Mutating a nanobody against a DUF86 protein

The target was a DUF86 domain-containing protein from the Parcubacteria group, possibly a single domain of it: MIFHSMDPELKRKIQRLQGYFNDLSPYLDMDTDALLGNKEKLASMERFFQLMADEAFDTNSAIAYELGNEIPESNRSTFIVLSDLGVLERNFAEKIAGSAGVRNAIIHDYEKLQKKKLIEDIKKFVELYKEYIKILINRFVQEK

The starting binder was a nanobody of 112 residues: EVQLVESGGGLVQAGGSLRLSCVASGIISDDHLLAWYRQPPGNERDWVATIFGKLILYADSVKGRFTVSRDNAKNTLYLQMNSLEPEDTATYYCWDFDRRIWGQGTLVTVSS

Folding the sequences together gives this model.
Amino acid sequence: MIFHSMDPELKRKIQRLQGYFNDLSPYLDMDTDALLGNKEKLASMERFFQLMADEAFDTNSAIAYELGNEIPESNRSTFIVLSDLGVLERNFAEKIAGSAGVRNAIIHDYEKLQKKKLIEDIKKFVELYKEYIKILINRFVQEK
Amino acid sequence: EVQLVESGGGLVQAGGSLRLSCVASGIISDDHLLAWYRQPPGNERDWVATIFGKLILYADSVKGRFTVSRDNAKNTLYLQMNSLEPEDTATYYCWDFDRRIWGQGTLVTVSS
């Protein structure tokens, strides 16, 4: 299967992913208890993670349709389909797909105790998103 | 810990050129995603350019005028800025995506 490494729309999606990752970064280094005590910063962290995850789902769906004429059934399955198509390794895809669950948890505005775990899960998944963004850049973007 | 130090900023007239440098105190390689950002006075920090292996990306506002490059042997990232406009006035920051660290910034002022 052959990709067009110069797809401008895919490049823009990857730029948005990088942007959201960057916007999220100041919160990743904050102590979890400090975040729990600052609703405005916590809301920003959650919002940027949600934006990053949603852009990733949209990007995965675009790739899945282009490569395999597939429409994934869920946000989680968008990562699995990329593994079926050889874009992501299976074990990596299964790990990062769990971020769909974290994205859904953000929407439900959990109690404070559950917010501590949510923060820790966000920090964990961001490391996978770092690798995911680099995989996409390597695979789908041409050198200038 | 690794630190990034930008230099090369200054005052330049519109149409002029500057070359910025960002020296890392640790190893940078083609595996590292490095970027330039800028913060105009009173505004948010905006993305300018990314370099990662052979990939180079530019914001639309700087395409054709700015060139990013890297010298891994010197642990240095460069930004060549040509045809500068007053709207390019900003503090320019180097960003290491992998380590999530910023430099301290270097000020570029473009006068009309």
């Amino acid at each position: 299967m052959i990709f067009h490494s110069m797809d401008p729309e895919l490049k823009r999606k990857i730029q948005r992913l990088q942007g959201y990752f960057n916007d999220l970064s100041p919160y990743l280094d904050m102590d979890t208890d400090a975040l729990l005590g600052n609703k405005e910063k916590l809301a920003s962290m959650e919002r940027f993670f949600q934006l990053m995850a949603d852009e990733a789902f949209d990007t995965n769906s675009a790739i899945a349709y282009e490569l395999g004429n597939e429409i994934p059934e869920s946000n989680r399955s968008t990562f699995i389909v990329l593994s079926d198509l050889g874009v992501l390794e299976r074990n990596f895809a299964e790990k990062i797909a769990g971020s769909a669950g974290v994205r859904n948890a953000i929407i439900h505005d959990y109690e404070k105790l559950q917010k501590k775990k949510l923060i820790e899960d966000i920090k964990k998944f961001v490391e996978l998103y770092k690798e995911y963004i680099k995989i996409l850049i390597n695979r789908f973007v041409q050198e200038k | 810990e690794v630190q990034l130090v930008e230099s090369g900023g200054g005052l330049v007239q519109a149409g002029g050129s500057l070359r910025l440098s960002c020296v890392a105190s640790g190893i940078i390689s083609d595996d590292h995603l490095l970027a330039w950002y800028r913060q105009p006075p009173g505004n948010e920090r905006d993305w300018v350019a990314t370099i990662f292996g052979k990939l180079i990306l530019y914001a639309d506002s700087v395409k054709g005028r700015f060139t990013v490059s890297r010298d891994n042997a010197k642990n240095t990232l460069y930004l060549q800025m040509n045809s500068l406009e007053p709207e390019d006035t900003a503090t320019y920051y180097c960003w290491d995506f992998d380590r999530r660290i910023w430099g301290q910034g270097t000020l570029v002022t473009v006068s009309s």

The site on the target comprised helical residues from K11 to D29 and from E127 to N138, plus the loop from V141 to K144. It mixed hydrophobic side chains, such as F21 and I137, with polar and charged ones. Numbering runs sequentially along each chain and follows no antibody scheme. All structures and binding effects here were computed, not measured.

At the start, the binder's CDR3 lay against target F21, K130 and K134, while its CDR2 reached toward target I137 and V141. Each round mutated the incumbent, the best design so far, and was compared with it.

Round 1 made D31W/I56D/L57D and was predicted to bind about as tightly as the start, which remained the incumbent. In CDR1, W31 lay against target K134 and N138, and its backbone hydrogen bond moved from K134 to K130. In CDR2, D57 left target V141, and both new aspartates only grazed the region of target Q15. The binder had shifted, so new contacts may have offset lost ones.

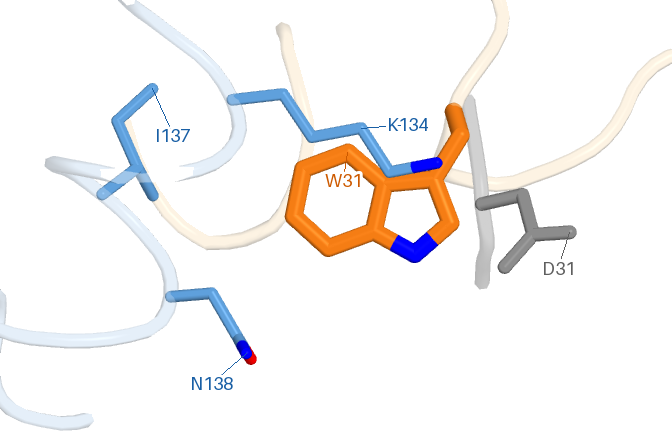
D31W near target K134, I137 and N138, with the old side chain gray, the new one orange and target residues blue. Each close-up shows one of several predicted models, with close polar atoms joined by dashes; a bond that most other predictions lack is treated as absent in the text.

Round 2, L55Y/L57Y/D98E, was predicted to bind much more weakly and was discarded. No reliable binding arrangement emerged. The CDR2 leucines had covered target I137, V141 and Q142 between them, and D98 in CDR3 had formed a salt bridge with target K134. Bulkier tyrosines may have crowded that surface, but the longer acid could also have contributed.

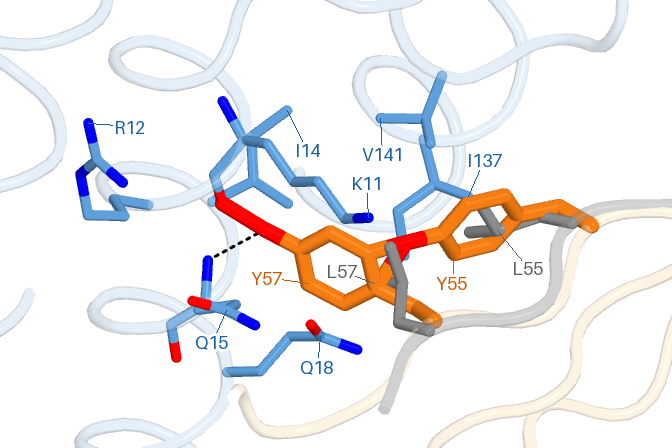
L57Y and L55Y with target residues including K11, I14, I137 and V141.

With D31N/Y58F/F97K, round 3 was predicted to bind far more weakly, and the start was retained. The variant could not be placed with confidence. Binder F97 had rested among target F21, K130, I133 and K134, so a lysine there would plausibly face repulsion from the target's own lysines. The other mutations, in CDR1 and CDR2, were not tested separately.

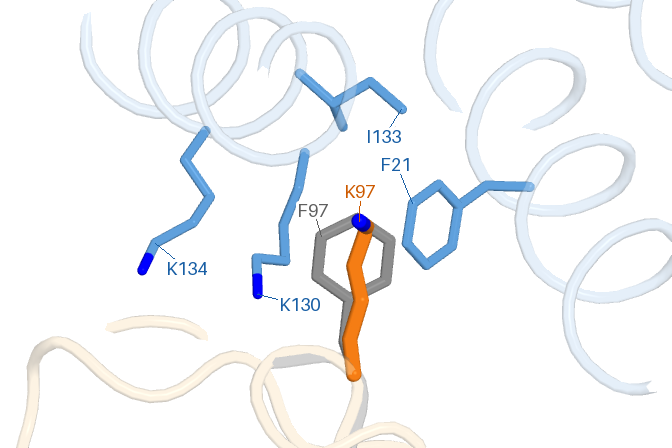
F97K laid onto the earlier design's pose, with target F21, K130, I133 and K134.

Round 4 made F52L in CDR2, and this design was predicted to bind much more tightly, becoming the incumbent. The phenylalanine had contacted target K134, whereas the leucine reached I137 as well. Binder L33 also gained contact with target K134, W47 with target K11, and L57 with target M6. A smaller, more flexible hydrophobic side chain probably fitted better between the isoleucine and the lysine's hydrocarbon stem, letting its neighbors settle.

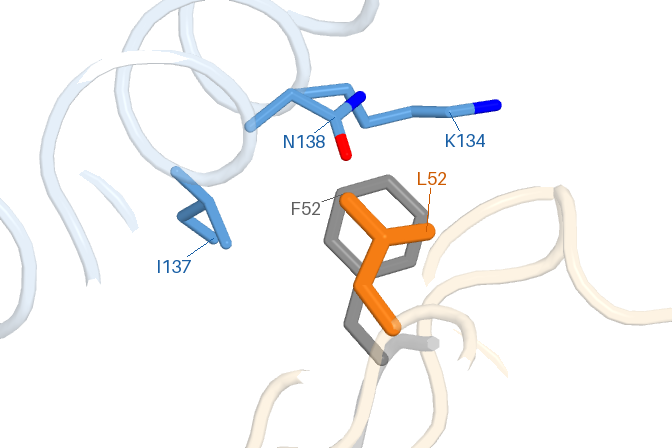
F52L beside target K134, I137 and N138.

D31Y/L57F/F97I, in round 5, was predicted to bind much more weakly and was dropped. It yielded no dependable pose. Binder L57 had been touching target M6 and K11, and F97 had occupied the patch around target F21. A rigid ring at 57 or a side chain branched near the backbone at 97 might have fitted poorly, though the tyrosine at 31 could not be excluded.

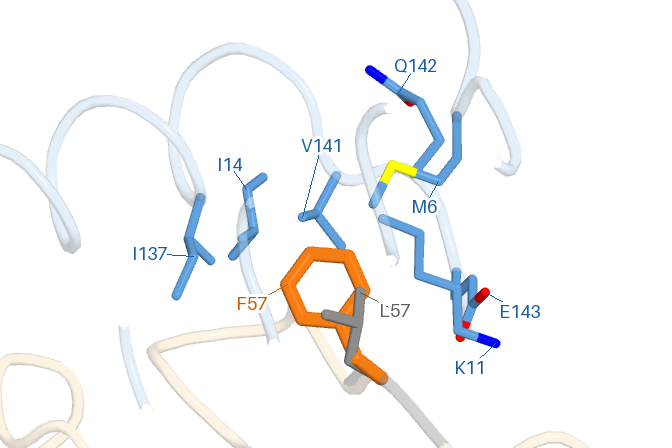
L57F laid onto the earlier design's pose, near target M6, K11, I14, I137 and V141.

Round 6 changed only I56L in CDR2 and was predicted to bind far more weakly, so it was not kept. I56 had made a backbone-to-backbone hydrogen bond with target E143, which L56 merely brushed. Binder W47 also lost target K11 and Q15, and T50 lost its hydrogen bond to target Q18. Moving the side chain's branch point apparently altered how this version of the loop sat.

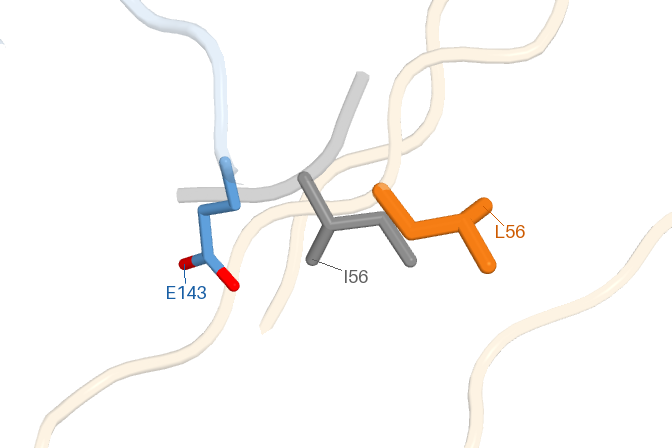
I56L next to target E143.

In round 7, D31G was predicted to bind more weakly and was set aside. Glycine kept the backbone hydrogen bond to target K134, so the contacts did not explain the decline. A floppier CDR1, or the loss of negative charge near the target's lysines, is a possible reason.

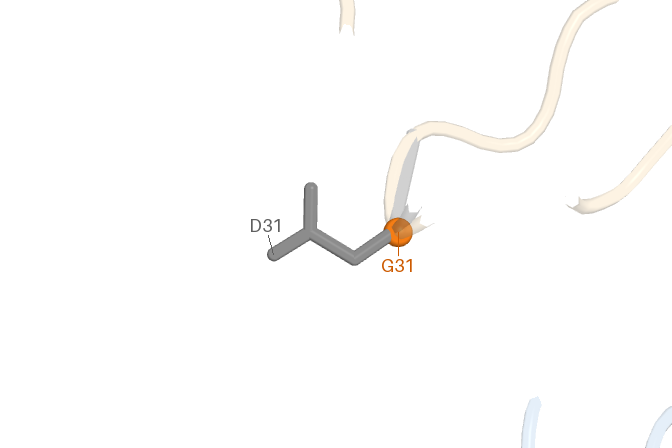
D31G, with no target residue close enough to be drawn.

Round 8 combined D31N/L57Q/Y58P, was predicted to bind much more weakly, and was rejected. N31 preserved the bond to target K134. Q57 left target M6 and K11 for Q15 and Q18, and P58 lost the backbone hydrogen bond to target K11. The binder shifted, pulling its L33 from target K134 and its W47 from target K11 and Q15. Proline lacks a backbone NH and restricts the chain, so it may have disturbed this edge of CDR2.

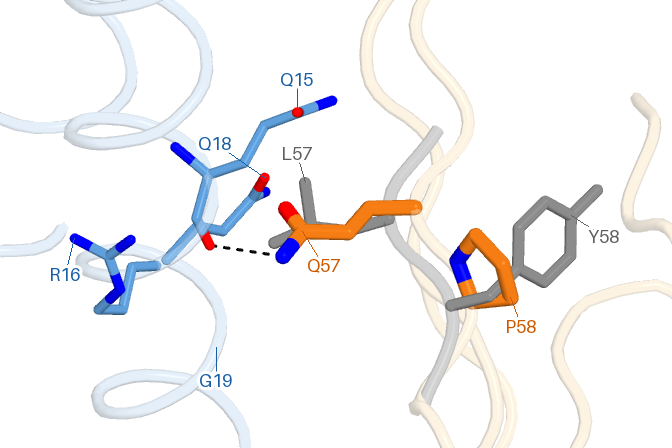
L57Q and Y58P, with the old binder laid onto the new pose, near target Q15, R16, Q18 and G19.

K54Y/Y58F/D98G, in round 9, was also predicted to bind far more weakly and left the incumbent in place. Its position on the target was uncertain. Binder K54 had only skimmed target E143, and Y58 had bonded to target K11 through its backbone. D98 had engaged target K130 and K134, and glycine could not supply its salt bridge and may have loosened CDR3. No single cause was isolated.

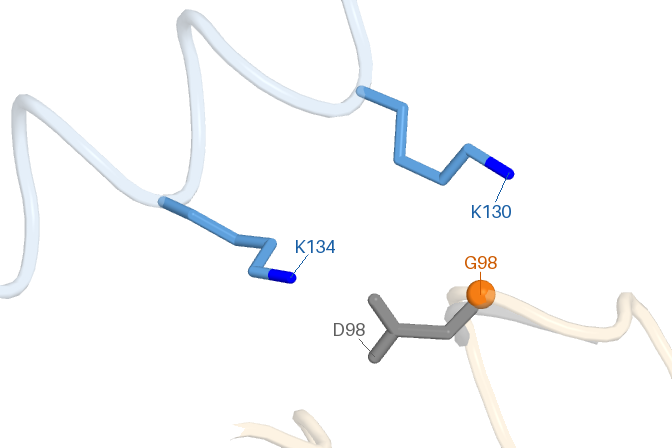
D98G laid onto the earlier design's pose, with target K130 and K134.

Round 10 introduced H32D/L55K/I56L and was predicted to bind more tightly, so all three joined F52L in the incumbent. K55 kept the leucine's contacts with target I137, N138 and V141, added E143, and hydrogen bonded to the backbones of N138 and V141. Lysine plausibly suits this helix end, with a stem to cover hydrophobic surface and an amine for exposed carbonyls. Position 32 in CDR1 made no steady contact before or after, and L56 again lacked the backbone bond to target E143. Since I56L alone had been unfavorable, its effect seemed to depend on its partners, but the gain belonged to the set.

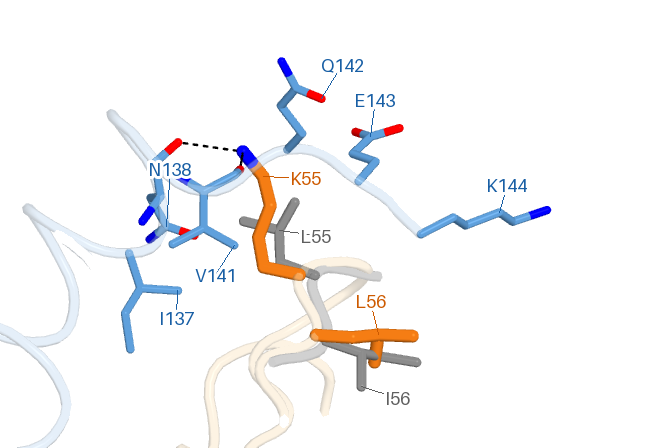
L55K and I56L beside target I137, N138 and the loop from V141 to K144.

For L57M in round 11, predicted binding was essentially unchanged, and leucine stayed. L57 now lay against target K11, I137 and V141. Methionine kept these and added I14, suggesting that another flexible hydrophobic chain fitted but that its extra reach bought little.

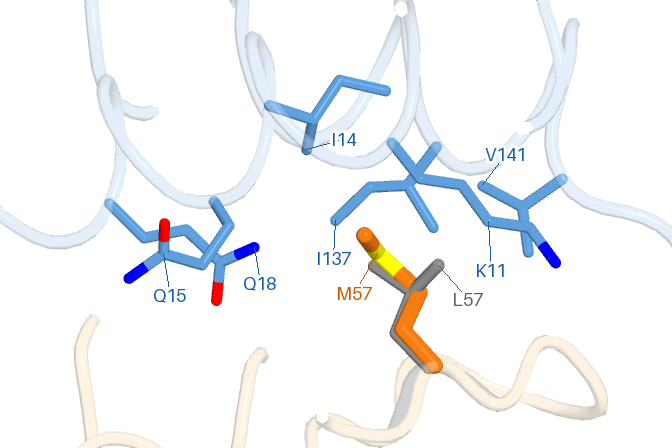
L57M among target K11, I14, I137 and V141.

Round 12, K54Y/L56T/D98Q, was predicted to bind about as tightly as the incumbent and was not adopted. Y54 had a lighter contact with target E143 than the lysine, and position 56 stayed peripheral. Q98 exchanged salt bridges with target K130 and K134 for a hydrogen bond to K130, but also removed a negative charge near target E131. Binder D31 meanwhile paired with target K134, so the electrostatic changes may have balanced.

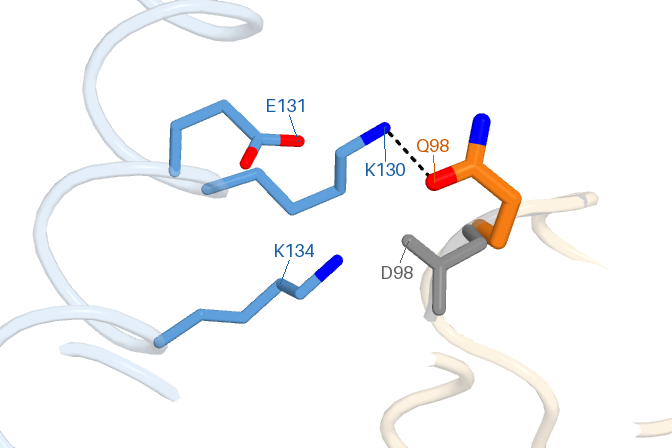
D98Q with target K130, E131 and K134.

The round 13 variant, L56E/A59L/R100P, was predicted to bind more weakly and was discarded. E56 gained a salt bridge with target K144, and position 59 remained at the fringe of target K11. In CDR3, R100 had lain along target F21, S25 and L28 while pairing with D29 and E127, but proline kept only S25. That loss probably outweighed the new ion pair.

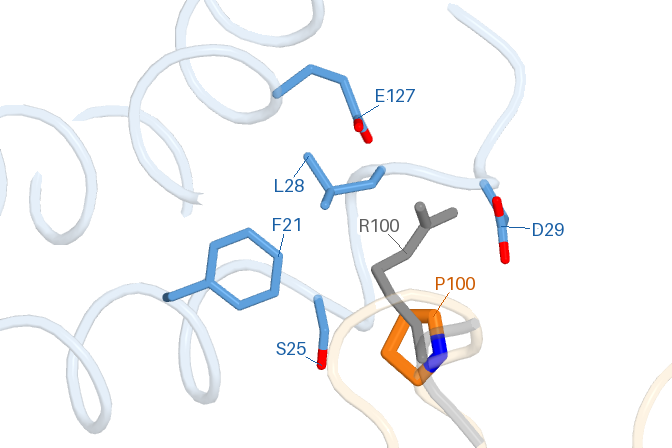
R100P with target F21, S25, L28, D29 and E127.

F97N alone, in round 14, was predicted to leave binding about the same, and phenylalanine was retained. N97 still touched target F21 but no longer Q18. Binder Y37 and W95 lost hydrogen bonds to target N22, and D98 traded its salt bridge with target K130 for a backbone bond, while R100 gained a hydrogen bond to the backbone of target S25. The aromatic ring thus appeared dispensable in this design.

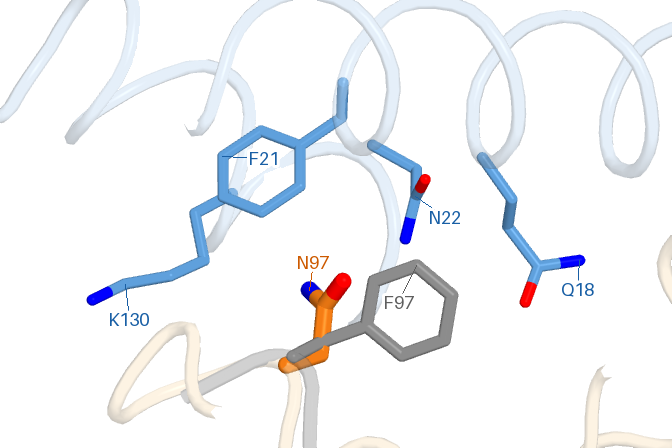
F97N near target Q18, F21, N22 and K130.

Round 15 made Y58F/F97V/R100I, was predicted to bind much more weakly, and was dropped. F58 kept the backbone bond to target K11, and V97 kept contact with target F21. I100 touched target S25, L28 and K130 but gave up F21 and the salt bridges to D29 and E127. Hydrogen bonds to target N22 vanished too, but that had been tolerated with F97N, making the missing arginine a likelier contributor.

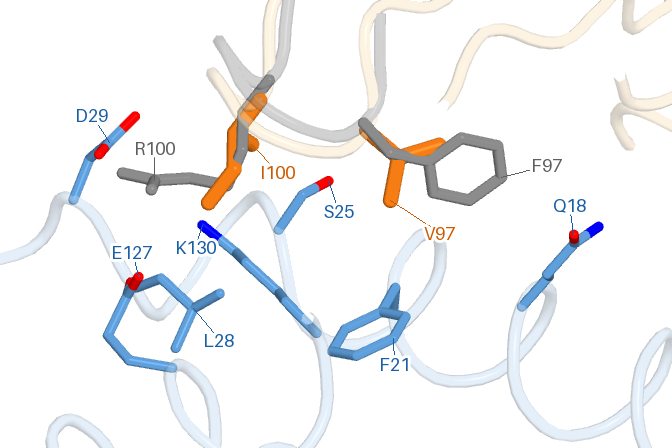
R100I and F97V with target residues including F21, S25, L28, D29 and E127.

With L33N/F97I/D98E, round 16 was predicted to bind far more weakly and was not carried forward. No trustworthy complex was obtained. Binder L33 in CDR1 had leaned on target K134, and a polar asparagine would probably cover that lysine's stem less well. F97I and D98E also altered the side chains facing target F21, K130 and K134, leaving the cause unresolved.

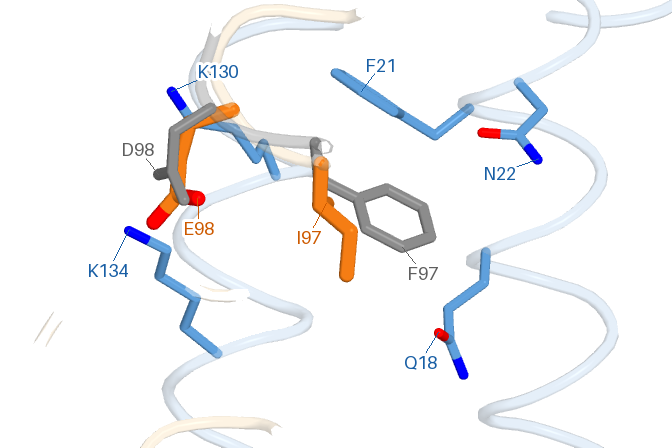
F97I and D98E laid onto the earlier design's pose, with target Q18, F21, N22, K130 and K134.

Round 17 tried A59H in CDR2, with no clear change in predicted binding, and alanine stayed. Both side chains made only glancing contact with target K11, consistent with a position at the rim of the interface.

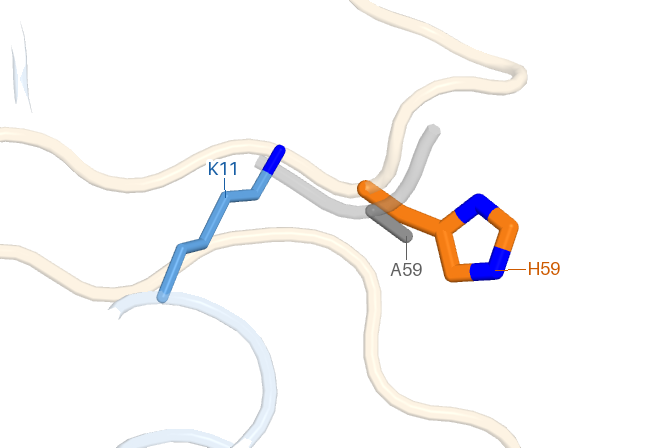
A59H near target K11.

The best design overall was the round 10 incumbent, carrying H32D/F52L/L55K/I56L. It had a confidently modelled interface and was predicted to bind much more tightly than the start.

Its sequence was: EVQLVESGGGLVQAGGSLRLSCVASGIISDDDLLAWYRQPPGNERDWVATILGKKLLYADSVKGRFTVSRDNAKNTLYLQMNSLEPEDTATYYCWDFDRRIWGQGTLVTVSS

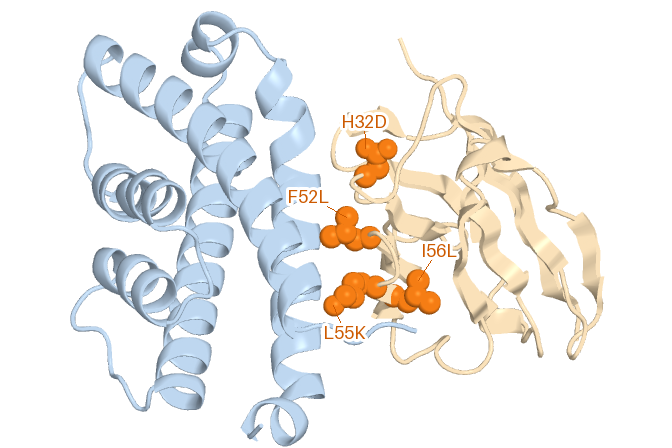
The final complex, with the target pale blue, the binder pale orange and side chains that differ from the start as orange spheres.

Against this target, the predictions favor leucine over phenylalanine at binder position 52, facing target K134 and I137, which was the clearest single gain. They favor a flexible hydrophobic residue at 57, and lysine at 55 by the helix end, although that lysine arrived only with D32 and L56. Arginine at 100 appears well matched to a hydrophobic patch bordered by target D29 and E127. Binder L33 and the backbones of 31 and 58 support the interface, as do Y37, W47, T50, D60 and W95, which were never varied. Position 97 accepted phenylalanine or asparagine, 98 accepted aspartate or, with other changes, glutamine, and 59 accepted alanine or histidine.

The predictions argue against glycine at 31 and against I56L on its own. With less certainty, because these came only in combinations, they disfavor aromatic rings at 55 and 57, replacement of L33, Y58 or R100, lysine, valine or isoleucine at 97, and glycine or glutamate at 98.